Mutations in a nanobody directed at a SpoIIAA-like protein

The site on this SpoIIAA-like protein from Flavobacteriaceae mixes aromatic and aliphatic side chains with acidic groups and exposed backbone. A binder has to cover the nonpolar surface while finding partners for the polar groups it takes out of water. All structures and binding effects described here come from prediction, and none has been measured.

Target sequence: MKTLSPRKTISLKFATLYIYENYAVSSINEGVVFDTQELEQFQEVFAIYFPNKPFGLIADRENDYTVNPVCYAANNEIKNLVGMAVLCYTEANYETAKFTKPFFNKPLEGFFSFEECITWIKHLLPQ

Starting nanobody sequence: QVQLVESGGGLVQAGGSLRLSCAASGFTLSDYRSYWYRQAPGKEREWVAAIINSGGSTRYADSVKGRFTISRDNAKNTVYLQMNSLKPEDTAVYYCNVERFRGGPPWETYWGQGTQVTVSA

Folding the sequences together gives this model.
């Protein structure tokens, strides 16, 4: 039995970012169209909390939102991002994650468990 | 107090069947995603089956598809794993696990203590 609390919670206009030791969880608001301006704000937060430190991203799909595919290609420029786990709630979420993989040059996988997202991210992190 | 208790494990010959139960107390199981995992000696724990939403949608690992069925009885607050056509490679300790997500952290997760399944050749 365990509860997983973040070290820091960052509230943006369009999303909440939960910061852990070597990964972050993104919770984007319902109906958001996530584009390059939104990505820049994420990148600013990651630079503050993961300066030159390897980290993974867990994209929580509880809320319905749209990501402009160019944002996945832009994530390839973040040298210390090791990969992205997609926390899925529906089969549609999972199929979208599979469709998204070709736009992302780092590992990306969909899971239906938060524990599996964390375990997978940790296997990507250097020792 | 919150508990998950697995039962129904045992020794069975290859080709046989077992039904595992995971009884929840101290919380309402339908508010959670429910999972079965297993761990064979010397191996990492692996995911087996899941009920991924309140509507009872299910997913299975490729190694058990068509042989195992996860189900939930909300009136008994219990999750089941029906295991048919058992093989020696299914030998493991089977764990019940549940997760609740409600608009972000903290995420609540609970594990049972496990039940041994041994499949003889």

Numbering runs sequentially along each chain rather than following an antibody scheme. In the starting model, the nanobody's CDR3 loop extends along the target's N-terminal segment and over target V25, Y89 and F114. CDR1 and CDR2 gather around target F112, while framework residues meet the helix bearing target E115 and E116. Each round mutates the baseline, the best design so far, and is compared with it.

Round 1 makes the CDR3 mutation T109I, and computed binding is about unchanged, so the baseline stays. Isoleucine preserves the backbone hydrogen bond to target K2 but loses threonine's packing against that residue, while binder W107 picks up contact with target L87. A main-chain bond can survive a change of side chain, which may explain the tolerance.

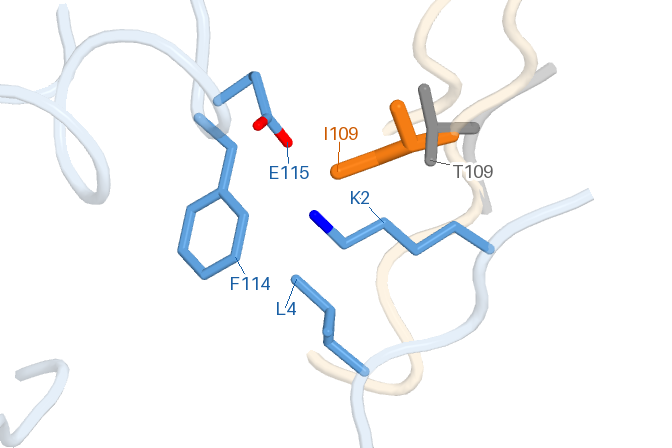
T109I beside target K2, L4, F114 and E115, with the old side chain gray, the new one orange and target residues blue. Here and below, any dashes link polar atoms that lie close in one sampled model; the text counts only contacts that most of the models share.

In round 2, W107R in CDR3 is expected to reduce affinity. Tryptophan packs against target V25 and F114 and shares a backbone hydrogen bond with L4. Arginine keeps F114 and forms a salt bridge with target D60, but gives up V25, and the loop's backbone bonds shift from target L4 and K2 to T3 and M1. The charge pair apparently cannot make up for removing an aromatic ring from this largely nonpolar spot.

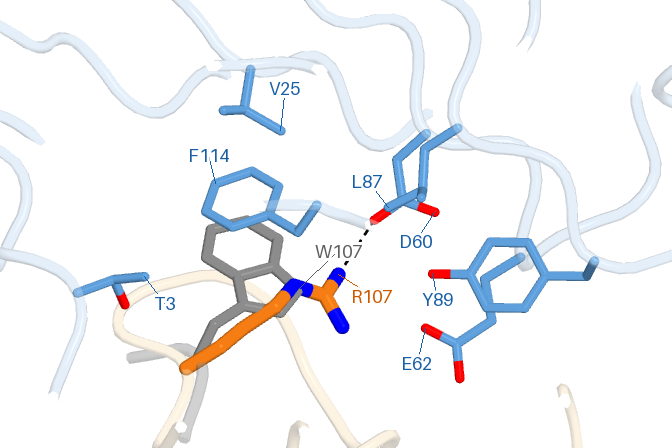
W107R with target T3, V25, D60, E62, L87, Y89 and F114.

Round 3 tests R102K, also in CDR3, and the calculation disfavors it. The arginine only grazes target E62, and lysine retains its positive charge. The mutant cannot be placed reliably on the target, and the original contacts do not explain why.

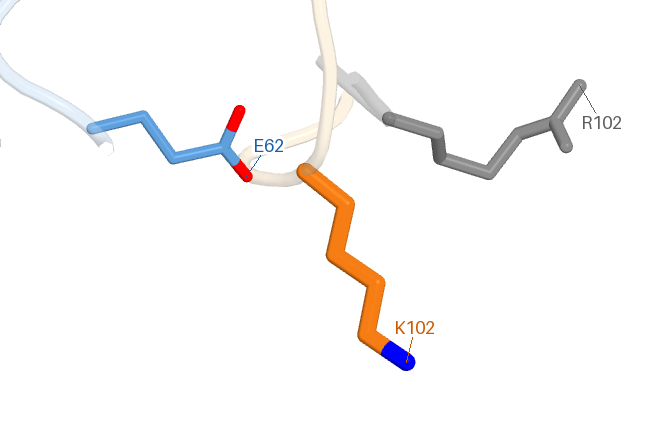
R102K near target E62.

With P106M in round 4, computed binding goes down sharply. This CDR3 proline has only glancing contact with target T3, L4 and S5, and the methionine variant yields no dependable model of the complex. Proline restricts backbone rotation, so its contribution may be to hold the loop in shape.

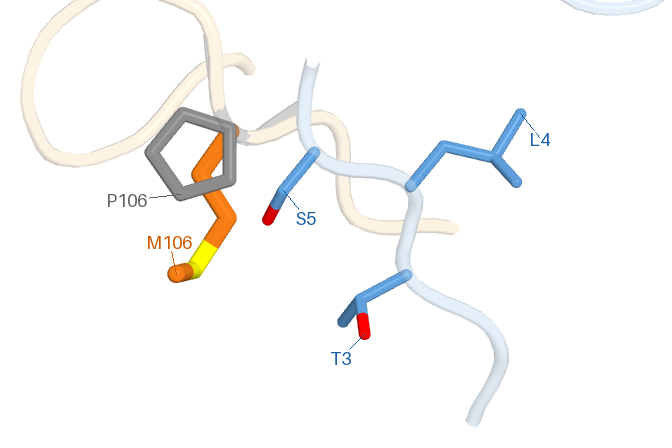
P106M alongside target T3, L4 and S5.

Round 5 combines R59E, P105Y and T109D, which together are predicted to impair binding. In the baseline, R59 of CDR2 forms a salt bridge with target E91 and rests on F112, binder P105 lies against target P6 and Y18, and binder T109 meets target K2. Glutamate at 59 would put like charges together, but the mutant's binding mode is uncertain and no single mutation can be blamed.

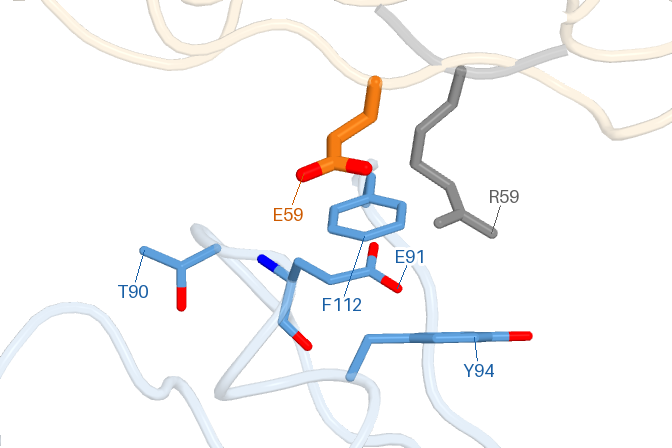
R59E with target T90, E91, Y94 and F112.

W107F, in round 6, is disfavored by the calculation. Phenylalanine remains aromatic but is smaller than the tryptophan that spans target V25 and F114, and its side chain cannot hydrogen bond. No trustworthy placement emerges, so it is only a tentative inference that a plain benzene ring is insufficient here.

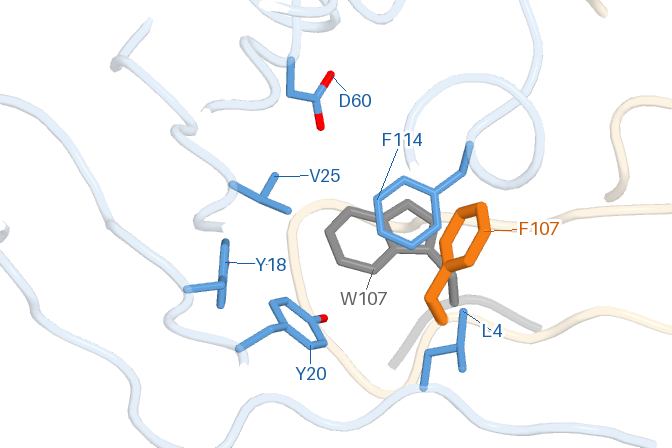
W107F among target L4, Y18, Y20, V25, D60 and F114.

Round 7 introduces W107Y, which is expected to enhance affinity and becomes the baseline. Tyrosine gives up tryptophan's contacts with target L4 and V25, but packs against L87 and F114 and hydrogen bonds to D60. Elsewhere, binder Y37 reaches target E115, and the backbone of binder G103 bonds to target Y18. Arginine offered a partner for D60 and phenylalanine offered a ring. Tyrosine supplies both, which probably accounts for its advantage.

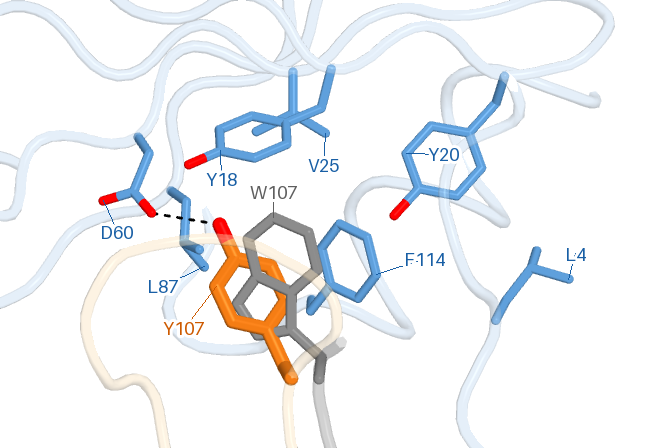
W107Y among target L4, Y18, Y20, V25, D60, L87 and F114.

Round 8 brings together G55D, F101L and T109I, and computed binding goes up substantially, so all three are carried forward. Position 55 in CDR2 has no persistent target contact before or after. In CDR3, L101 retains phenylalanine's packing on target L87 and Y89, loses F114 and adds a backbone hydrogen bond to Y89. Where T109 had only brushed the target's N-terminus, I109 bonds to the backbone of M1 and packs against T3, F114 and E115. The new Y37 and G103 contacts from round 7 disappear. The gain belongs to the combination, since T109I alone was neutral in an earlier baseline and the other mutations are not isolated.

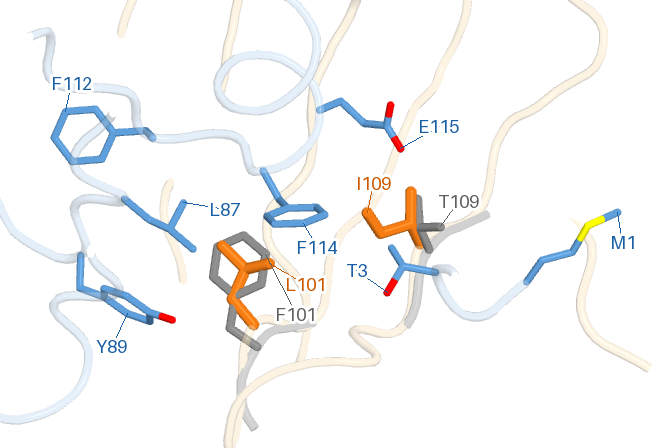
F101L and T109I with target M1, T3, L87, Y89, F112, F114 and E115.

In round 9, R59M is predicted to impair binding. Methionine still touches target F112, but arginine's salt bridge to E91 and its packing on Y94 are gone. Binder I52 also leaves target F112, although binder W47 now contacts it and binder R33 bonds to the backbone of target Y89. The position seems to need a positive tip as well as a long nonpolar stem.

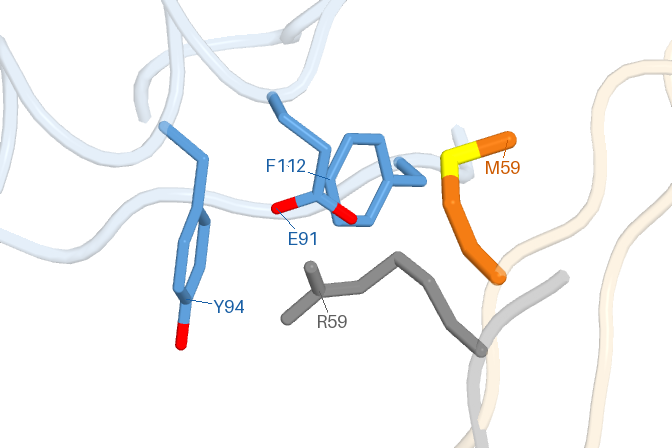
R59M with target E91, Y94 and F112.

Round 10 makes G103P in CDR3, and computed binding goes down. Glycine's backbone hydrogen bond to target E62 gives way to a marginal contact, even as neighboring binder R102 gains packing and a salt bridge with E62. Proline has no amide hydrogen to donate and permits fewer backbone angles, either of which could cause the loss.

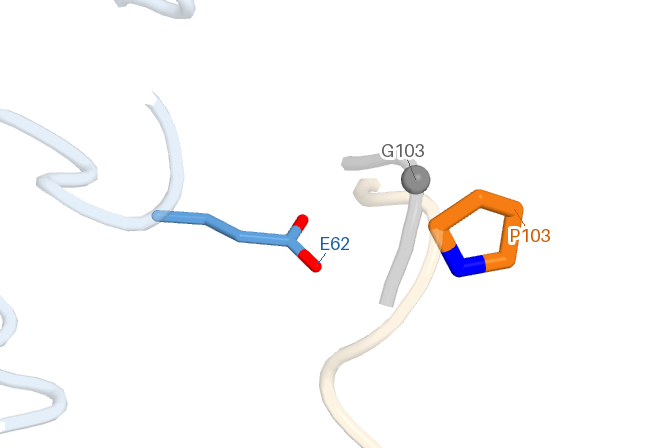
G103P next to target E62.

P106N, in round 11, is expected to reduce affinity greatly. Asparagine makes more direct contact than proline, packing on target T3 and S5 and hydrogen bonding to S5. Binder R102 also pairs with target E62, and binder V2 touches target M1. However, binder G103 loses its bond to E62, and R33 in CDR1 loses its bonds to the backbone of target C88 and F112. Together with P106M, this suggests that proline organizes the loop in a way that local contacts cannot replace.

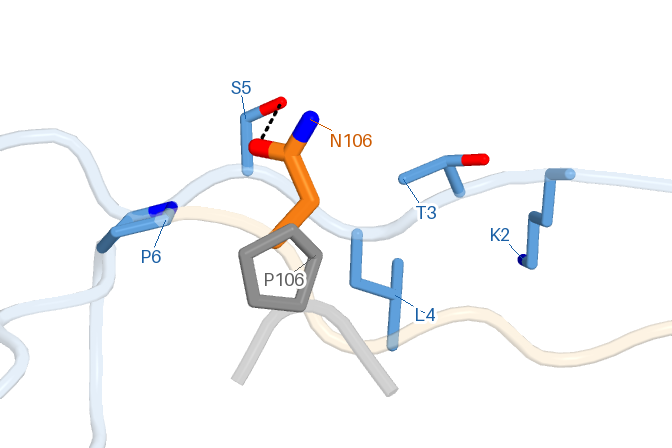
P106N alongside target K2, T3, L4, S5 and P6.

Round 12 tests I109S, which is favored by the calculation and joins the baseline. Serine keeps the backbone hydrogen bond to target M1 while shedding isoleucine's packing on T3, F114 and E115. Binder R45 now forms a salt bridge with target E115, binder Y37 packs against the same glutamate, and binder P106 reaches target K2. The smaller, polar side chain may leave room for the framework to engage E115.

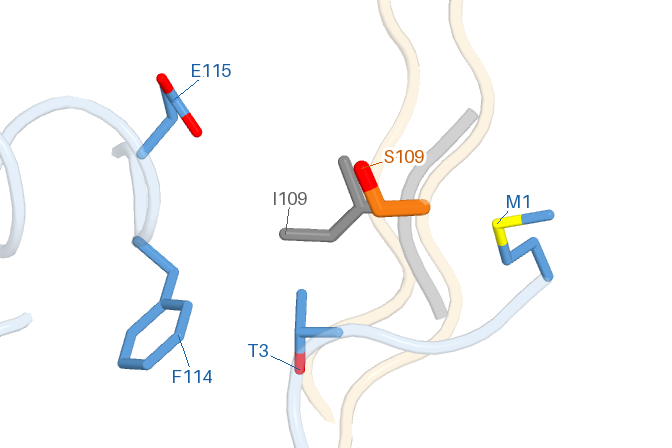
I109S with target M1, T3, F114 and E115.

Round 13 restores tryptophan through Y107W, and computed binding goes down steeply. The contacts with target L4 and V25 return, at the expense of tyrosine's hydrogen bonds to T3 and D60 and its packing on L87. Binder P105 moves from target V25 to P6, and binder L101 gains target F114. Meanwhile, target E115 loses binder Y37 and R45 and lies close to the like charge of binder E99. The larger ring appears to alter how the whole loop sits.

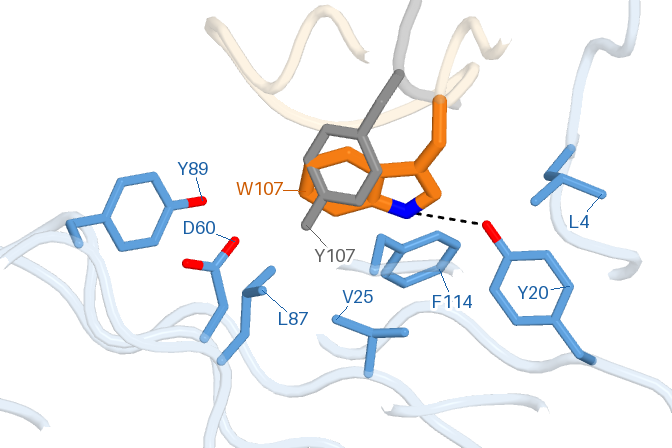
Y107W among target L4, Y20, V25, D60, L87, Y89 and F114.

In round 14, Y107H is strongly disfavored by the calculation. Histidine packs against target P6 and retains none of tyrosine's contacts with T3, D60, L87 or F114. Binder L101, P106 and S109 also lose their respective contacts with target L87, K2 and M1. Although aromatic and able to hydrogen bond, histidine is probably too short and polar to cover the nonpolar patch and reach D60.

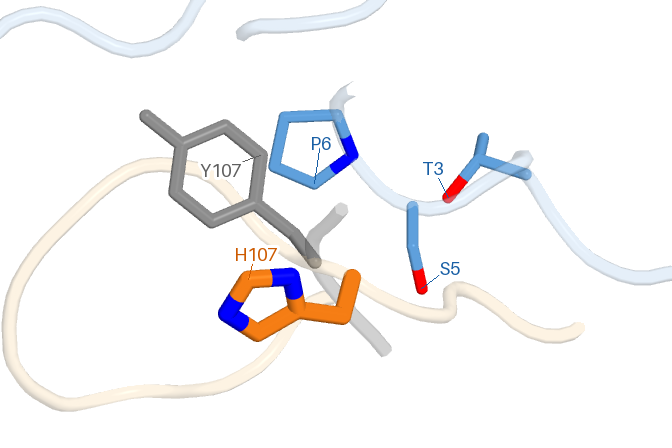
Y107H with target T3, S5 and P6, with the old binder superimposed on the new pose.

L101I, in round 15, is predicted to impair binding. Isoleucine packs against target L87 and Y89 just as leucine does, but binder Y107 loses its hydrogen bonds to target T3 and binder P106 leaves target K2. Branching next to the backbone may distort the loop enough to loosen its hold on the target's N-terminal segment.

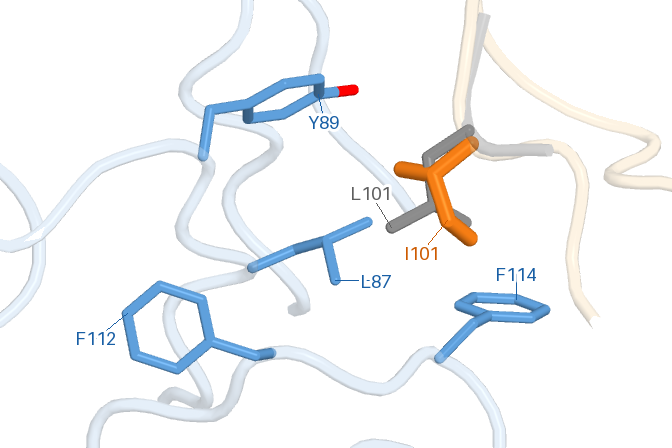
L101I with target L87, Y89, F112 and F114.

Round 16 combines E99D, L101F and S109R in CDR3, and a large reduction in affinity is expected. In the baseline, binder E99 packs on target S113 and F114 and hydrogen bonds to the backbone of F114 and E115. Aspartate might be too short to do the same, while the other mutations add bulk beside target L87, Y89 and M1. The complex is not modelled with confidence, and the three effects cannot be separated.

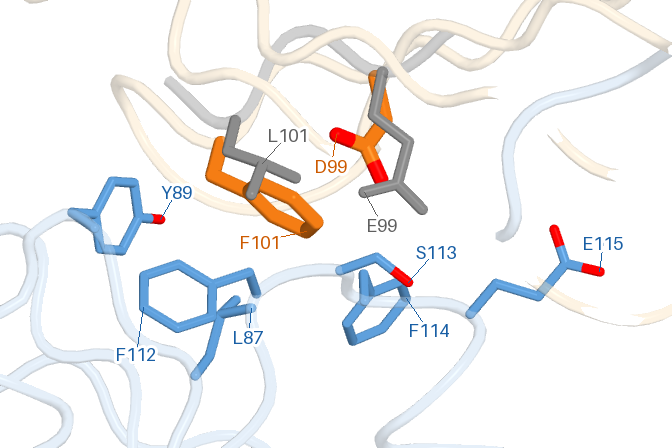
L101F and E99D with target L87, Y89, F112, S113, F114 and E115.

The best design overall is the baseline from round 12, which differs from the start by G55D, F101L, W107Y and T109S. Its predicted binding is far better than that of the starting nanobody, and its interface is modelled with confidence.

Final nanobody sequence: QVQLVESGGGLVQAGGSLRLSCAASGFTLSDYRSYWYRQAPGKEREWVAAIINSDGSTRYADSVKGRFTISRDNAKNTVYLQMNSLKPEDTAVYYCNVERLRGGPPYESYWGQGTQVTVSA

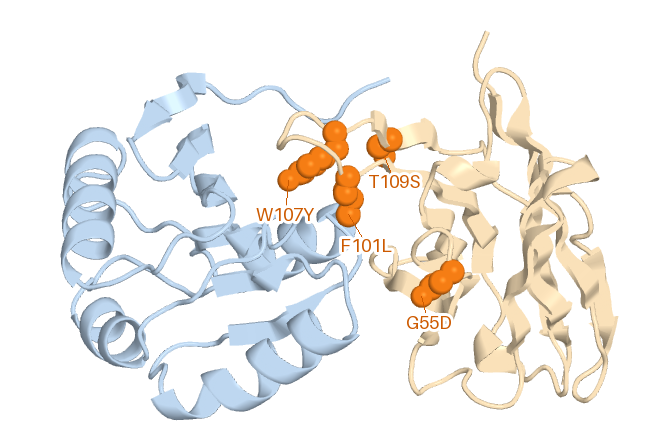
The whole final complex, with the target pale blue, the binder pale orange and side chains that differ from the start as orange spheres.

Against this target, the predictions favor tyrosine at binder position 107, where a ring covers target L87 and F114 and a hydroxyl reaches D60. Around it, they favor leucine at 101 against target L87 and Y89, glycine at 103 beside target E62, proline at 106, and a small serine at 109 whose backbone pairs with target M1. Arginine is preferred at 59, bridging to target E91 over Y94 and F112, and also at 102, for unclear reasons. The rest of the modelled interface, not tested by single mutations, has binder R33, Y35 and I52 around target F112, binder E99 bonded to the backbone of target F114 and E115, and binder Y37, R45, W47 and W111 against target E115 and E116. The calculations argue against replacing Y107 or P106, removing the positive charge at 59, and placing isoleucine at 101 or proline at 103. They give little reward for an added salt bridge or hydrogen bond when it comes at the cost of the loop's existing fit.